Q: The target is an Rrf2 family transcriptional regulator from Planctomycetota.

Its sequence is: MLSAKSQYACLAMLQLAQDYASGETVQVRRIAERHGIPSTFLVQILHELKRAGLATSTRGAAGGYRLSRPPADITLADVVDVFETADEPAECAAAQSPWGPAMHEVCCELSRARHERLQSVTLAELHERSAEGAEAMFYI

The starting minibinder is: HSKSEEEKEEERLEELKEELVDLADFLYDQNRKEFERIAKKYGEKEARKILAEFIYEELKKYMPLPMSKEEMLKLIEEAIKRVVEENQ

Computed backbone of the complex, before any changes:
Amino acid sequence: MLSAKSQYACLAMLQLAQDYASGETVQVRRIAERHGIPSTFLVQILHELKRAGLATSTRGAAGGYRLSRPPADITLADVVDVFETADEPAECAAAQSPWGPAMHEVCCELSRARHERLQSVTLAELHERSAEGAEAMFYI
Amino acid sequence: HSKSEEEKEEERLEELKEELVDLADFLYDQNRKEFERIAKKYGEKEARKILAEFIYEELKKYMPLPMSKEEMLKLIEEAIKRVVEENQ
Repeated sequence: MLSAKSQYACLAMLQLAQDYASGETVQVRRIAERHGIPSTFLVQILHELKRAGLATSTRGAAGGYRLSRPPADITLADVVDVFETADEPAECAAAQSPWGPAMHEVCCELSRARHERLQSVTLAELHERSAEGAEAMFYI
Repeated sequence: HSKSEEEKEEERLEELKEELVDLADFLYDQNRKEFERIAKKYGEKEARKILAEFIYEELKKYMPLPMSKEEMLKLIEEAIKRVVEENQ
């Protein structure tokens, strides 16, 4: 499961992707209100995204954020990796059990598969997917 | 050795300062009229202290703080000062 911070970051990046072609920056207030993200938390998220090179900003009353590159060039993995460490804190817990190494290997396999899945989805693809089928997902 | 750790600590401090500037920029803009009202009545220094307390309480909700309240408030006030000066 993605953390709340990672999920909010993905939603913020999707909003920036929607407005990328217009060339306009997107204000924090708009992102926060539209996606139900606490404004202070969103500013911290956007700062980290900017530091990671995924977003740029302009200060002041007319300022805001925009993607640093096209949505087709940004994967969900790029976003999630900013907030989710790949380090193995469970490695210490796994070392305390005779089954620890086996459980560690399963966790590594799941982590790798999860990351590969996230790498397979661009912001452009996800944005188009939700725009097409947002209300139709229950017809099956 | 200790120089390498000091360099890492300096980098973390500078990153925190830049994060605080981004937050102060947003919250100052959101509260510009109230900030100016307080500054006119009590002076800009007092307005910065009051806004810094507000920002501190907001930060506490969303992140563990790496230093004391007094140290955090000092950094937040400096961030606010930078933002105010950039808007003059």

A: Every structure here is computed rather than measured, as is every verdict on whether binding rises, falls or holds.

Q: After replacing the binder's Glu19 with Asp, does it bind the target more or less avidly?

A: Far less avidly, the prediction suggests. Glu19, in helix 1, rests against the target's His47, close to the like-charged Glu48. With the shorter Asp, the binder cannot be placed reliably, so there are no new contacts to explain the loss. The starting design remains the baseline.

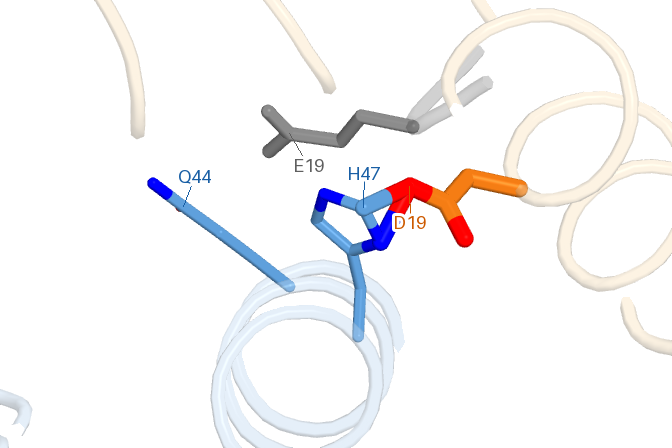
Binder Glu19 to Asp beside target Gln44 and His47, with the old side chain in gray, the new one in orange and the target's residues in blue. These views use one predicted model apiece and draw its polar contacts as dashes; the text goes by what most predictions agree on, which may be fewer bonds.

Q: Does Asp25 to Trp weaken or strengthen the binder's grip?

A: It greatly weakens the predicted grip. Asp25, also in helix 1, lies against the target's Arg59, while the Trp variant has no dependable bound arrangement. A bulky ring may fit poorly where a small acid meets a positive side chain. The baseline stays.

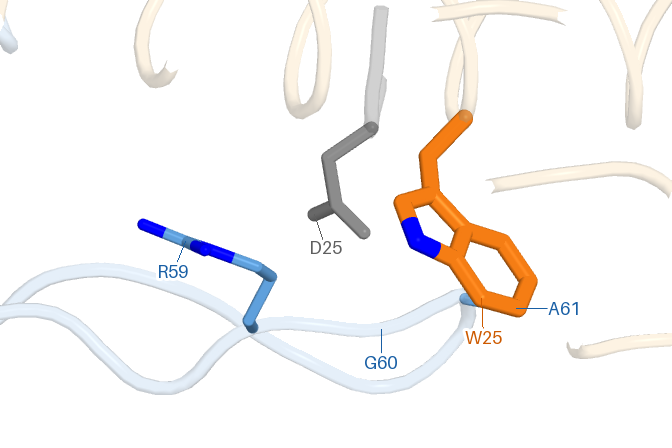
Binder Asp25 to Trp, with target Arg59, Gly60 and Ala61.

Q: Does the Glu19 to Leu variant bind more tightly than the baseline?

A: Yes, it is predicted to bind more tightly. Leu keeps the contact with the target's His47, adds its Gln44, and puts no negative charge near its Glu48, which suggests that a nonpolar side chain suits this spot. Elsewhere, binder Leu27 now meets target Thr40, while binder Glu15 loses its hydrogen bond and contact with His47. Leu19 joins the baseline.

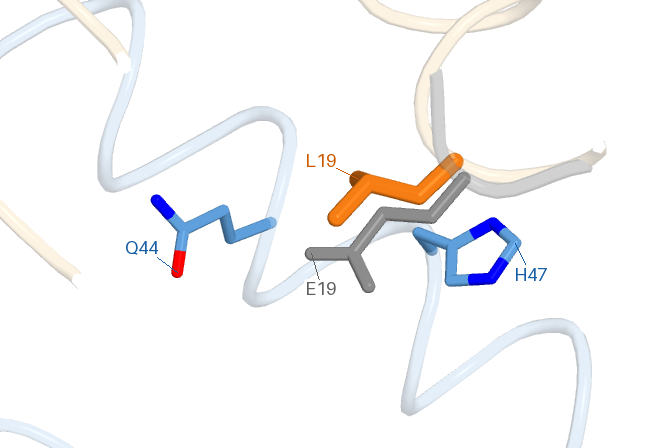
Binder Glu19 to Leu, with target Gln44 and His47.

Q: Do Glu18 to Gln and Asn87 to Leu, made together, compromise recognition of the target?

A: Yes, predicted recognition is compromised. Before and after, binder position 18 in helix 1 only grazes target His47, and position 87 in helix 3 only grazes target Gly60. These contacts don't explain the decline, and neither replacement can be singled out. Both are dropped.

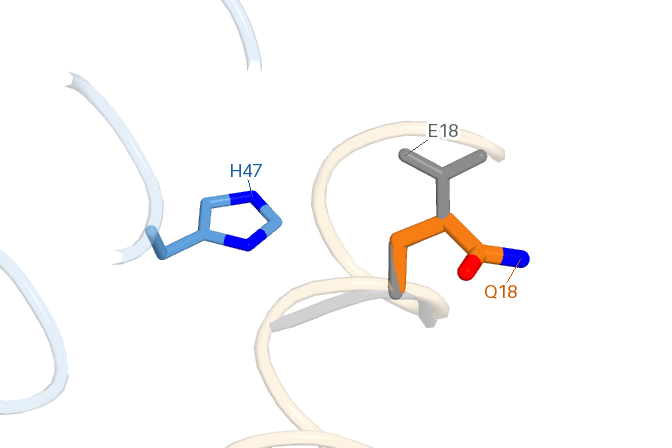
Binder Glu18 to Gln, with target His47.

Q: Does pairing Leu19 to Arg with Glu86 to Asp sacrifice binding strength?

A: Yes, modelled strength is sacrificed. Arg19 still touches the target's His47 and forms a salt bridge with its Glu48, but loses Leu's contact with its Gln44. Binder position 86, in helix 3, only brushes target Arg59 with either acid, while binder Glu18 gains a salt bridge to that arginine. The new charge pairs may not make up for losing Leu, though this round cannot separate the replacements. Neither is kept.

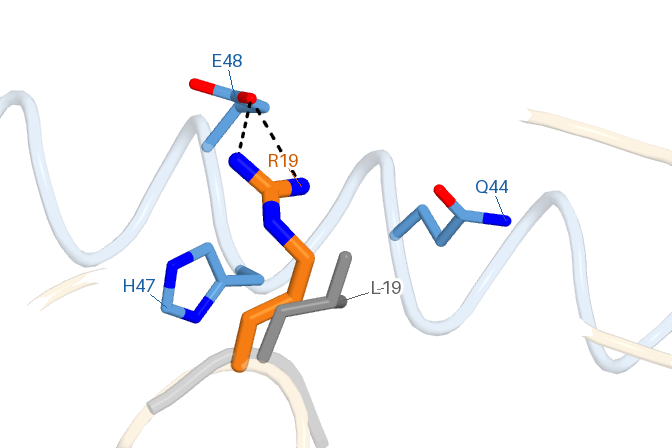
Binder Leu19 to Arg, with target Gln44, His47 and Glu48.

Q: After Glu15 to Lys and Asp25 to Glu, does the binder bind more or less avidly?

A: Less avidly, by the prediction. Glu15, in helix 1, has a salt bridge with the target's Arg51; Lys still touches that residue but sets positive against positive. Glu25 stays against target Arg59 but loses Asp's hydrogen bond to the backbone of target Gly60. Binder Leu27 also leaves target Thr40. Either replacement could be responsible, and the baseline is unchanged.

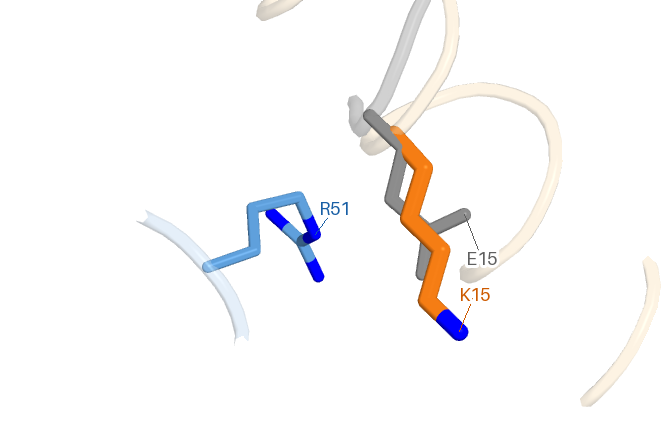
Binder Glu15 to Lys, with target Arg51.

Q: Does Glu15 to Asn weaken or strengthen the grip?

A: It strengthens the computed grip. Asn gives up the salt bridge with the target's Arg51 but stays against that side chain and adds a hydrogen bond to the target's His47. A hydrogen bond from binder Gln30 to target Arg29 disappears. The shorter, neutral residue's bond to His47 may outweigh those losses. Asn15 is carried forward with Leu19.

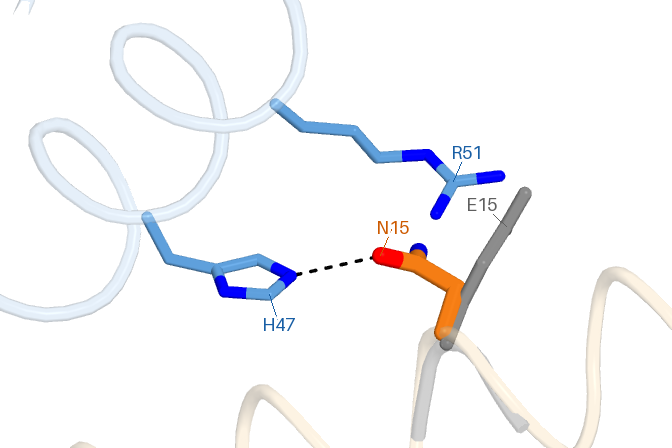
Binder Glu15 to Asn, with target His47 and Arg51.

Q: Does the Asp22 to Ser variant bind more tightly than this baseline?

A: No, predicted binding is far weaker. From helix 1, Asp22 makes a hydrogen bond to the target's His47 and a salt bridge with its Lys50. Ser makes neither and scarcely reaches target Val43 and His47, probably because it is too short and lacks the charge. Asp22 stays.

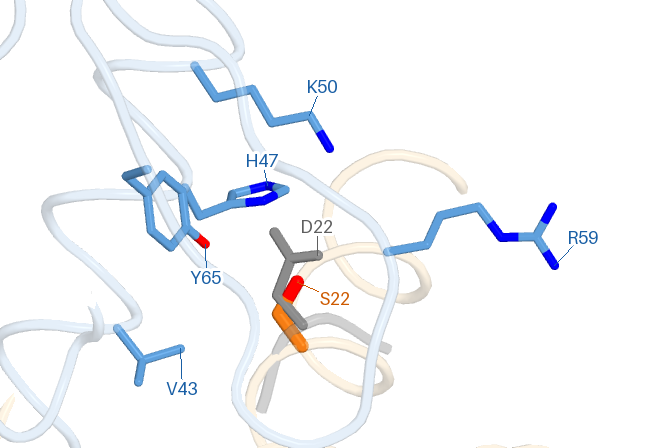
Binder Asp22 to Ser, with target residues including Val43, His47 and Lys50.

Q: Does Arg82 to Lys compromise recognition?

A: No, modelled recognition is essentially unaffected. Arg82, in the binder's helix 3, sits near the target's Arg59, another positive charge, whereas Lys has no lasting contact with the target. That apparent repulsion seems to cost little. The baseline keeps Arg82.

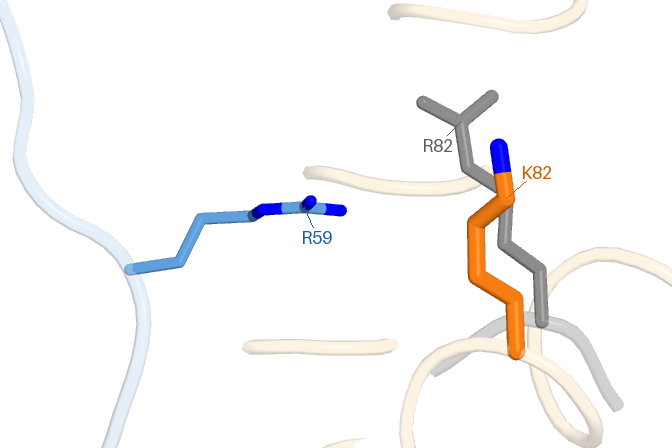
Binder Arg82 to Lys, with target Arg59.

Q: Does Asp22 to Glu sacrifice binding strength?

A: Yes, strength is predicted to fall. Glu retains the hydrogen bond to target His47 and the salt bridge with target Lys50, and also leans against His47, so the contacts alone don't account for it. Perhaps the longer side chain makes those bonds with poorer geometry. Asp22 stays again.

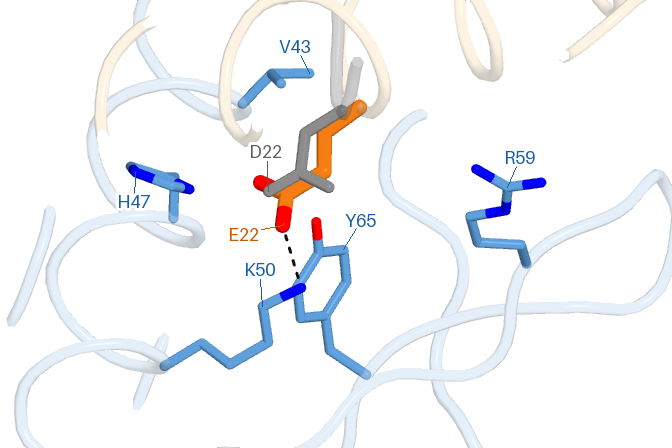
Binder Asp22 to Glu, with target residues including His47 and Lys50.

Q: After Glu58 to Phe, does the binder bind more or less avidly?

A: Much less avidly, according to the prediction. Glu58, in helix 2, touches the target's Thr40 and forms a hydrogen bond with it. Phe lies against both Thr40 and the neighbouring Phe41 but cannot make that bond. The added nonpolar contact appears to be a poor substitute, and Glu58 is retained.

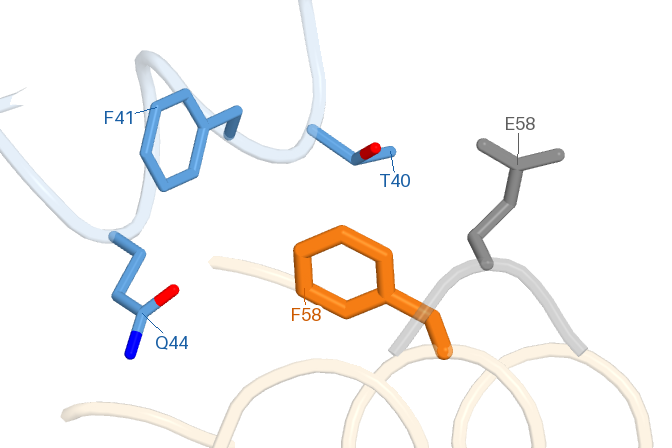
Binder Glu58 to Phe, with target Thr40, Phe41 and Gln44.

Q: Does Leu19 to Asp weaken or strengthen the grip?

A: It sharply weakens the expected grip. Leu sits against the target's Gln44 and His47, whereas Asp leaves the binder's placement uncertain. Asp has now fared badly against both Glu and Leu. It may be too short to cover this patch while still bringing negative charge near target Glu48. Leu19 remains.

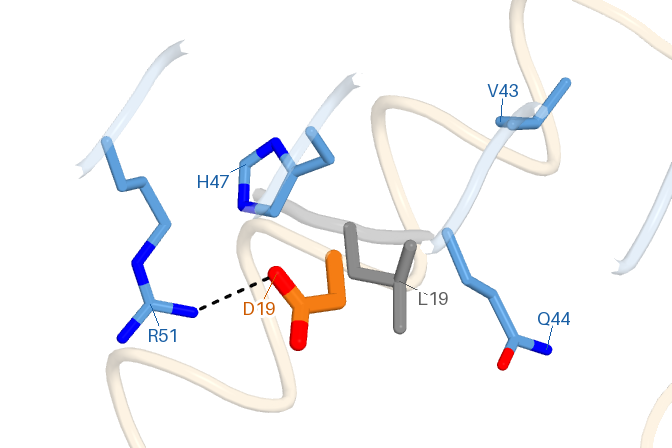
Binder Leu19 to Asp, with target Val43, Gln44, His47 and Arg51.

Q: Does the Phe26 to Arg variant bind more tightly than the baseline?

A: No, computed binding is far weaker. Phe26, in helix 1, nestles against the target's Val28, Ser39 and Val43. With Arg, no trustworthy complex emerges. This largely nonpolar patch probably suits an aromatic ring much better than a charged group that is costly to pull out of water. Phe26 is kept.

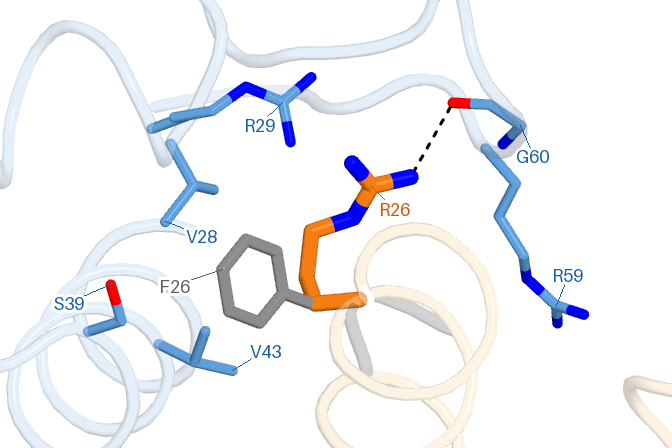
Binder Phe26 to Arg, with target residues including Val28, Ser39 and Val43.

Q: Does Asp29 to Asn compromise recognition?

A: No, predicted recognition improves. Asp29, in helix 1, touches Ala61 in a target loop, and Asn touches both that residue and the adjacent Gly60. A neutral amide of similar size may settle against the loop more easily than an acid. Asn29 enters the baseline alongside Asn15 and Leu19.

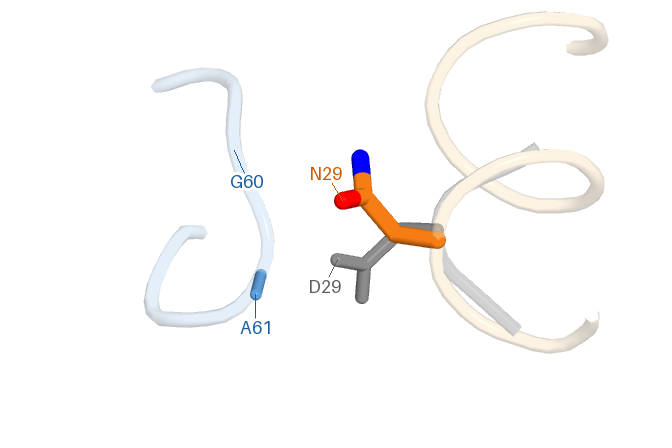
Binder Asp29 to Asn, with target Gly60 and Ala61.

Q: Does Glu18 to Lys sacrifice binding strength?

A: Yes, a great deal of predicted strength is lost. Either side chain only skims target His47, but other contacts shift. Binder Asn15 loses its hydrogen bond to His47. Binder Asp25 leaves target Arg59 and Gly60 for hydrogen bonds to the backbone of target Ala61 and Ala62, and binder Asp22 also meets Ala61. Reversing a charge near a positive target surface may unsettle the helix's position. Glu18 stays.

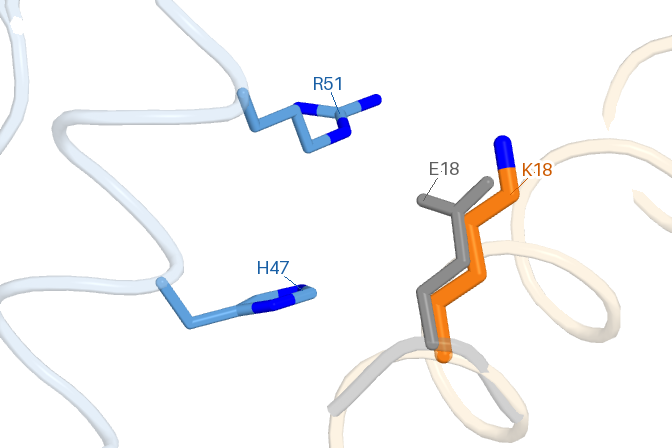
Binder Glu18 to Lys, with target His47 and Arg51.

Q: After Leu27 to His and Asn87 to Gln, does the binder bind more or less avidly?

A: More avidly, the prediction indicates. In helix 1, Leu27 simply rests against target Thr40, while His forms a hydrogen bond with it. Binder Tyr62 gains contact with Thr40 too. Asn87 only brushes target Gly60 and Ala61, and Gln touches these and Arg59 just as lightly. The hydrogen bond is a plausible contributor, but neither replacement is tested alone. Both join the baseline.

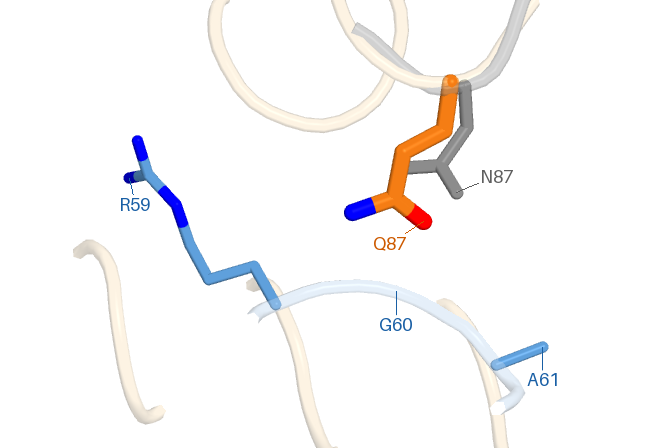
Binder Asn87 to Gln, with target Arg59, Gly60 and Ala61.

Q: Which design ranks best overall?

A: The one combining Glu15 to Asn, Glu19 to Leu, Leu27 to His, Asp29 to Asn and Asn87 to Gln. It ranks far above the start, and its interface is predicted with confidence.

Its sequence is: HSKSEEEKEEERLENLKELLVDLADFHYNQNRKEFERIAKKYGEKEARKILAEFIYEELKKYMPLPMSKEEMLKLIEEAIKRVVEEQQ

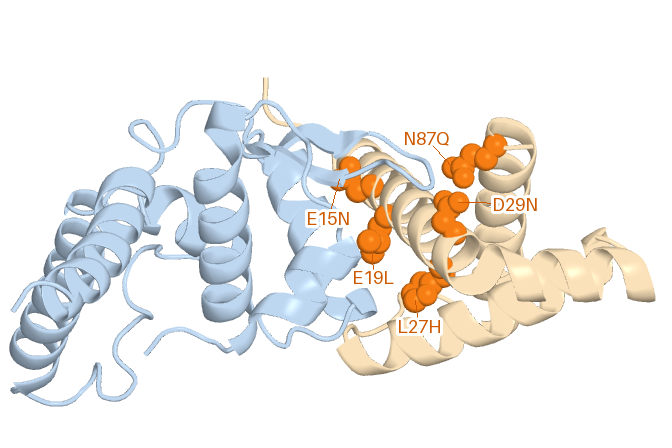
The whole final complex, with the target in pale blue, the binder in pale orange and the side chains that differ from the start as orange spheres.

Q: What does this target want from a binder?

A: The predictions favor an interface carried mainly by the binder's helix 1. They favor nonpolar side chains at two positions: Leu19 against target Gln44 and His47, and Phe26 against target Val28, Ser39 and Val43. Between them they favor short acids, with Asp22 bonding to target His47 and Lys50, and Asp25 meeting target Arg59 and the Gly60 backbone. At either end, neutral Asn does better than the starting acid, at binder position 15 beside target His47 and Arg51, and at 29 beside target Ala61.

Around the target's Thr40, the favored design offers hydrogen bonds from Glu58 and His27, with Leu23 and Tyr62 also in contact, although the evidence for His27 comes only in company with Gln87.

The binder replacements most strongly disfavored are Asp at 19, Ser at 22, Trp at 25, Arg at 26, Phe at 58 and Lys at 18, even though that last position hardly touches the target. Matching charge alone is not enough in these predictions: Glu at 22 keeps Asp's bonds and still does worse, so side-chain length appears to matter as well.